Researcher: The target is bacterial bS20, a protein of the small ribosomal subunit. Its sequence: MPQHQSAKKRVRQNEKRRVRNQSKRSKMKTLINNALETTDKEEAEKAFKKASSCLDKMAAKDLIHKNFAARKKSKIADHVNSL

The starting design is a 94-residue minibinder: MSIRKLLSLIESAVVFVMDNDDDDFDVLGSSEVLNEARRHIREAEDPEVRRLLRQLYFVLMYVKNNPRPNARFVSRSLKRIIARLYRVIDLLDD

Here is the predicted structure of the unmutated complex.
């Protein structure tokens, strides 16, 4: 009885965590796309810092791989440098 | 890497798939992702986990071998398979 209730609680907690983490991925996507879509260099630099901070935080929480974060930061940096 | 980290990496790339960003297809078809998926298939003890990982691997290989992968197919297939994997893995972690 108690083990069955603990298993249900763990499953629900894991599901809630995954929903929260998917919300964080959606925010990450928005920040990355905003940075890539900005054509004013000064605003693009601000957007790059914001996206980069988000990517670093997500990698530190193991929500994305550090290599994925590095790839996205490099893509944004290339965009900013092209302006 | 752990199976949960592998799934998280794939989930993060899937977020961008419908934007037709070639870099995210490169992640899904990369040697790192494919080798880790193959390793988890070899090491899986649960038959349902192994079956679902094989389905996941099939979609990743489709991405690797197709110069213009169907983004909707990739996104929907990976989301479905990963959701099912999490359900099984959560029950096994008891």
């Amino acid at each position: 009885m108690p083990q069955h209730q603990s298993a249900k609680k763990r499953v629900r907690q894991n599901e809630k965590r995954r929903v929260r983490n998917q919300s964080k991925r959606s925010k990450m996507k928005t920040l990355i796309n905003n940075a890539l879509e900005t054509t004013d260099k000064e605003e693009a630099e601000k957007a790059f810092k914001k996206a980069s901070s988000c990517l670093d935080k997500m990698a530190a929480k193991d929500l994305i791989h550090k290599n994925f974060a590095a790839r996205k930061k490099s893509k944004i940096a290339d965009h900013v440098n092209s302006l | 890497m752990s199976i949960r980290k592998l799934l998280s990496l794939i989930e993060s790339a899937v977020v961008f798939v419908m934007d037709n960003d070639d870099d995210d297809f490169d992640v899904l078809g990369s040697s790192e992702v494919l080798n880790e998926a193959r390793r988890h298939i070899r090491e899986a003890e649960d038959p349902e986990v192994r079956r679902l990982l094989r389905q996941l691997y099939f979609v990743l290989m489709y991405v690797k071998n197709n110069p213009r992968p169907n983004a909707r197919f990739v996104s929907r297939s990976l989301k479905r398979i990963i959701a099912r994997l999490y359900r099984v893995i959560d029950l096994l972690d008891d």

What is the site like?

Modeller: It is mostly helical and rich in positive charge, including R18, R25, K29, R71, K72 and K75. M28, I32 and F68 offer a hydrophobic patch, and a loop contributes D62 to H65. All structures and outcomes here are computed predictions, untested by experiment.

Researcher: Tighter or looser binding after E11Q with D21P?

Modeller: Neither, really, in the prediction. In helix 1, Q11 still rests against target R25 but gives up the salt bridge. Proline removes loop residue D21's bridges to target K72 and K75, while binder D23 picks up K75, which may compensate. The starting design remains the current lead.

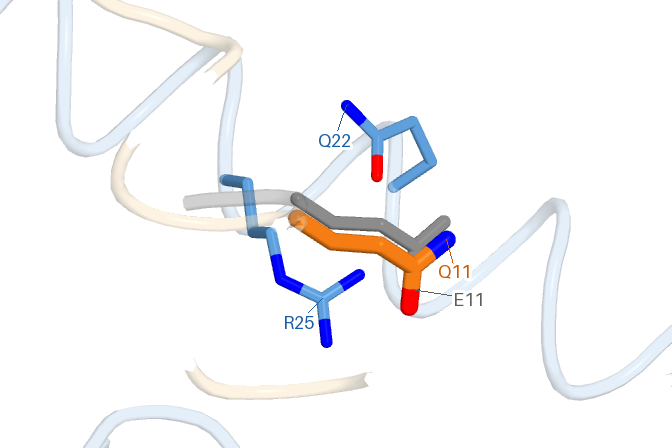
E11Q beside target Q22 and R25, with the old side chain gray, the new one orange and target residues blue. These views use one predicted model apiece and draw its polar contacts as dashes; only those that persist from model to model count as bonds in the text.

Researcher: Describe the change in predicted affinity from R4E with E11D.

Modeller: It holds steady, so neither is kept. In helix 1, E4 turns a like-charge encounter with target R18 into a salt bridge, while the shorter D11 loses its bridge to target R25. The effects may cancel, or both may be small.

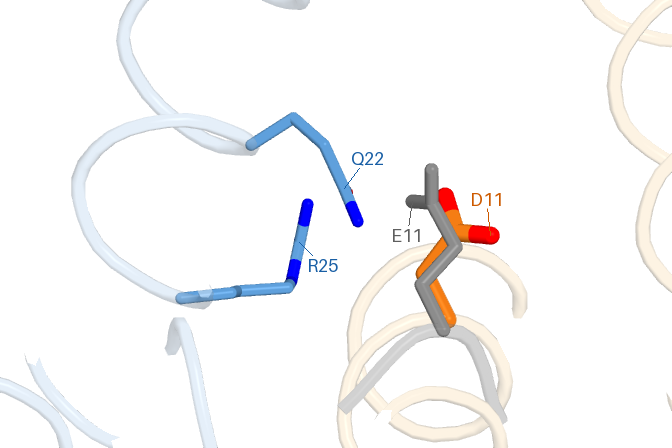
E11D with target Q22 and R25.

Researcher: With D21E and E32I, is binding tightened or loosened?

Modeller: Loosened, by the look of the prediction. E21 keeps the bridge to target K75 but not K72, and isoleucine in helix 3 cannot make E32's hydrogen bond to target H65. Binder K5 and S12 also lose contacts with the target loop. Either mutation could be responsible.

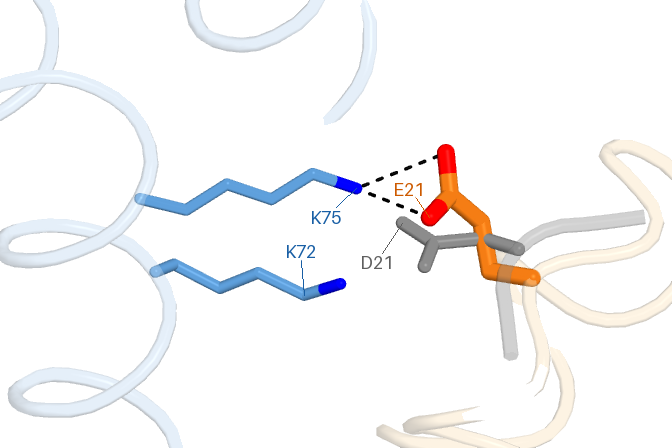
D21E near target K72 and K75.

Researcher: Tighter or looser after L34I?

Modeller: Neither, as modelled. This helix 3 position makes no lasting contact with the target in either form, and leucine stays.

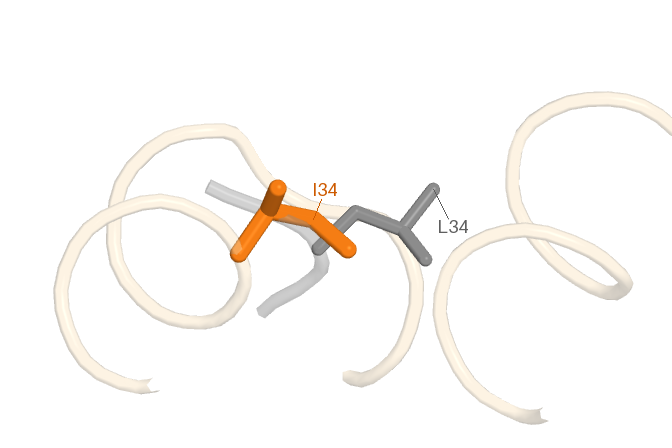
L34I, with no target residue near enough to draw.

Researcher: How does predicted affinity change with S8W and S12K?

Modeller: It falls sharply. Both helix 1 serines hydrogen-bond to target R25 and the backbone of L63. The mutant cannot be placed reliably, so its contacts are unknown. Crowding is plausible, as is repulsion between the new lysine and target R25.

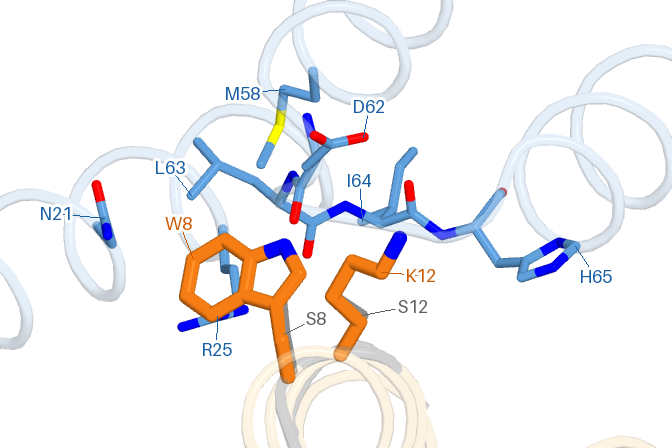
S8W and S12K laid onto the earlier design's pose, near target R25, D62, L63, I64 and H65.

Researcher: With D19E, is binding tightened or loosened?

Modeller: Seemingly neither, going by the prediction. The longer helix 1 acid retains the salt bridge to target K29, lies against that lysine and adds a hydrogen bond to target N33. The extra contacts bring no clear benefit, so D19 stays.

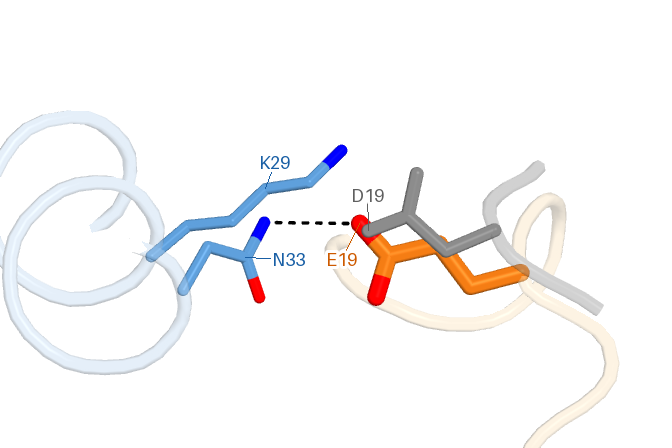
D19E alongside target K29 and N33.

Researcher: Tighter or looser after S12N with D24F?

Modeller: Much looser is the prediction. In the current lead, S12 nestles against target I64 and F68, and D24 in helix 2 pairs with target K72. No dependable bound arrangement emerges for the mutant. Extra bulk at 12 may be the trouble, but replacing the acid could also contribute.

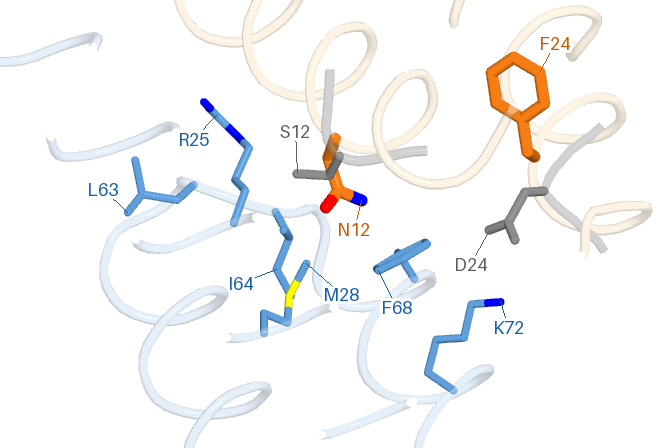
S12N and D24F amid target R25, I64, F68 and K72.

Researcher: Describe what S12G does to predicted affinity.

Modeller: It rises greatly, and this mutant becomes the current lead. Glycine gives up serine's hydrogen bonds and only grazes target R25, L63 and I64. Binder S8 trades its bond to the target's L63 backbone for one to D62's and adds a backbone hydrogen bond with R25, while binder L9 settles against D62. Removing the side chain probably lets helix 1 sit closer.

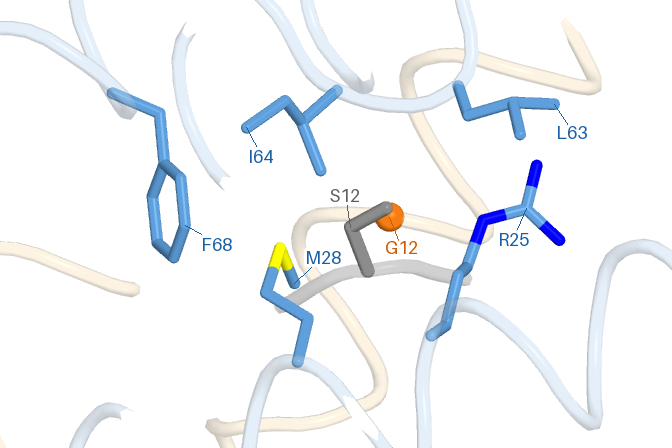
S12G facing target R25, M28, L63, I64 and F68.

Researcher: With V15N, is binding tightened or loosened?

Modeller: Greatly loosened, as computed. The backbone hydrogen bond to target K29 survives, but valine's packing against target R25 and K29 is gone. Those charged residues have long hydrocarbon stems, which likely suit a nonpolar partner on helix 1 better than an amide.

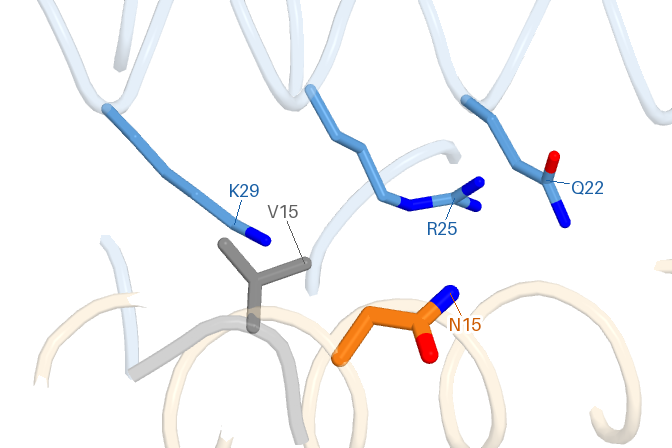
V15N with target Q22, R25 and K29.

Researcher: Tighter or looser after F16W with Y86I?

Modeller: Far looser, the prediction says. W16 in helix 1 still covers the hydrophobic patch but loses phenylalanine's contact with target K72, and binder D24 and D26 lose their bridges to target K72 and R71. In helix 5, I86 leans on target R18 as tyrosine does. The larger ring at 16 may displace its neighbours, though the mutations' effects cannot be separated.

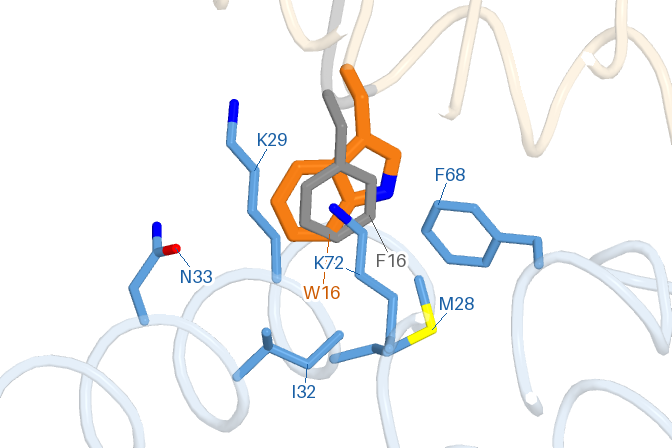
F16W among target M28, K29, I32, F68 and K72.

Researcher: What happens to predicted affinity with D26W?

Modeller: It stays about level. This helix 2 position exchanges a salt bridge with target R71 for packing against target N67 and R71, and binder D21 loses its bridge to target K72. The new packing may offset the lost charge pairs. D26 is retained.

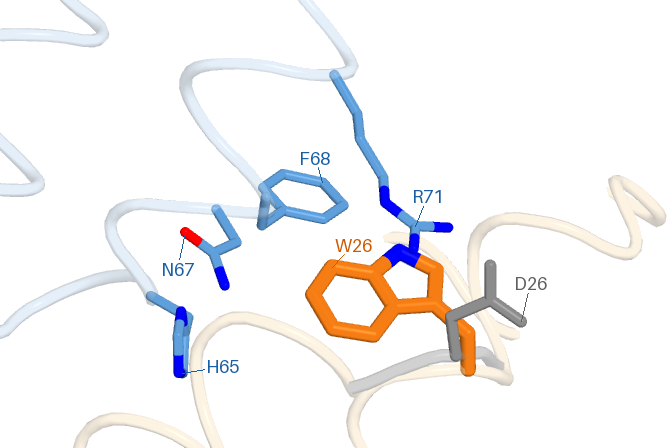
D26W near target H65, N67, F68 and R71.

Researcher: Does F16V tighten or loosen binding?

Modeller: It is expected to loosen it. Phenylalanine spans target M28, K29, I32, F68 and K72, whereas valine reaches only F68. Nearby salt bridges rearrange, but apparently cannot make up for leaving the patch underfilled.

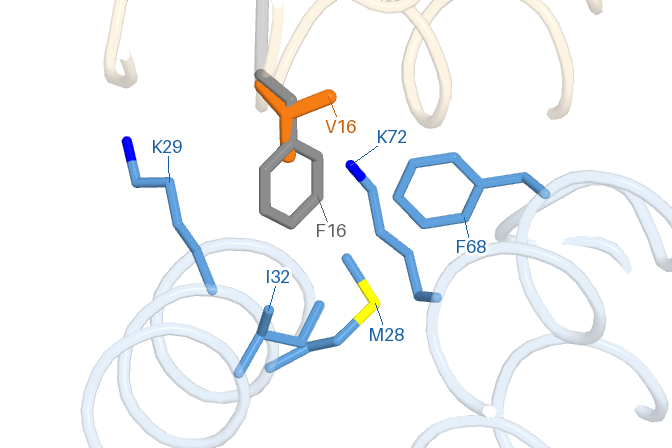
F16V opposite target M28, K29, I32, F68 and K72.

Researcher: Tighter or looser after R4N with G12Y?

Modeller: Much looser, as modelled. N4 removes the like charge near target R18 and makes no stable contact. Y12 presses on target R25, M28, L63 and I64, but the contacts that binder S8 and L9 gain with glycine disappear. That suggests the ring props helix 1 away, although R4N may share the cost.

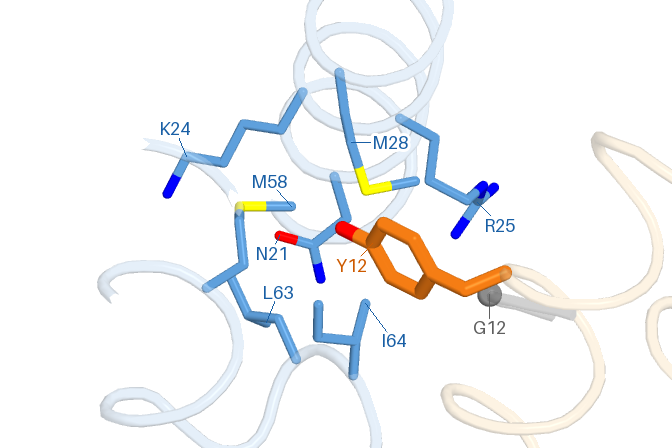
G12Y with target R25, M28, L63 and I64.

Researcher: Describe the change in predicted affinity from Y86R.

Modeller: It drops steeply. Arginine lies against target R18, like tyrosine, but puts positive charge beside positive charge, so repulsion is the likely cause. Binder V27 and D90 also lose their packing with target H65 and V11, respectively.

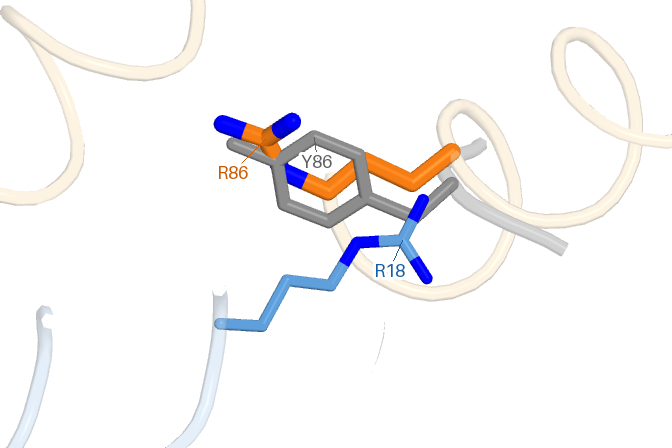
Y86R beside target R18.

Researcher: With G12M and D94Y, is binding tightened or loosened?

Modeller: Loosened a great deal, by the prediction. M12 reaches target R25, M28, I64 and F68, but binder K5 loses target D62, and binder S8 loses its backbone bond with R25. At the binder's tail, D94 only brushes target A7 and R10, and tyrosine finds no steady partner. Bulk at 12 is again the likelier culprit, though it is not isolated here.

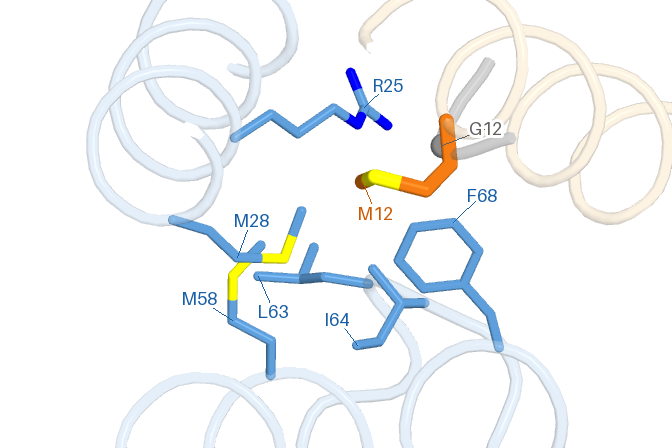
G12M amid target R25, M28, I64 and F68.

Researcher: Tighter or looser after D22P with D24A?

Modeller: Tighter, as predicted, and both join the current lead. In helix 2, position 22 goes from no stable contact to skimming target K75, while A24 gives up the bridge to target K72 and just brushes F68. Binder D21 loses K75, but binder D23 now lies against F68 and K72 and bridges to K72. Together, the mutations may position D23 better.

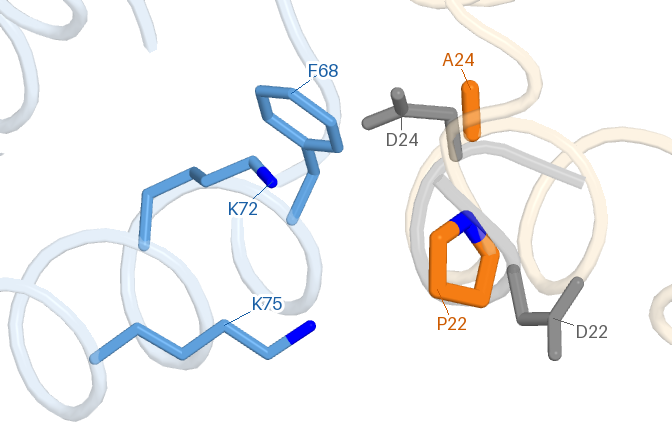
D22P and D24A near target F68, K72 and K75.

Researcher: Which design ranks best overall?

Modeller: The one carrying S12G, D22P and D24A, with a confidently modelled interface and far better predicted binding than the start: MSIRKLLSLIEGAVVFVMDNDPDAFDVLGSSEVLNEARRHIREAEDPEVRRLLRQLYFVLMYVKNNPRPNARFVSRSLKRIIARLYRVIDLLDD

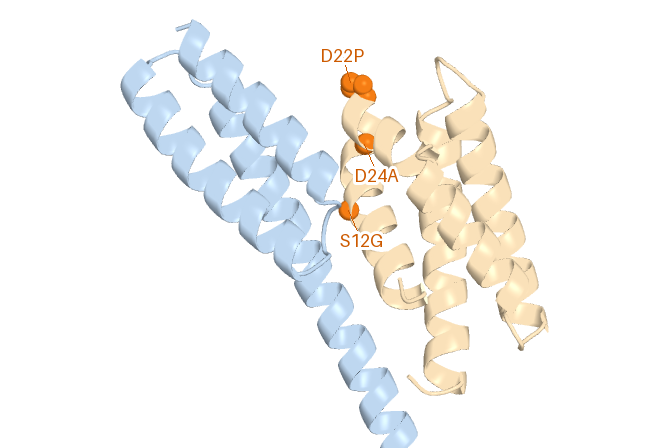
The whole final complex, with the target pale blue, the binder pale orange and side chains that differ from the start as orange spheres.

Researcher: What does this target want from a binder?

Modeller: The predictions favor a closely seated helix 1, with glycine at 12, serine at 8 for hydrogen bonds, and K5 and L9 against the target loop. They prefer nonpolar valine at 15, along the stems of target R25 and K29, and phenylalanine at 16 to fill the hydrophobic patch.

Around that core, binder acids such as D19, D23 and D90 meet the target's positive charges, with P22 and A24 favored as a pair. Placement seems to matter more than the number of acids, since several salt bridges can be traded with little predicted change. Binder position 86 does better with tyrosine than with a positive charge beside target R18. The predictions also argue against a polar amide at 15, a small side chain at 16 and bulk at 12, even where that bulk adds contacts of its own.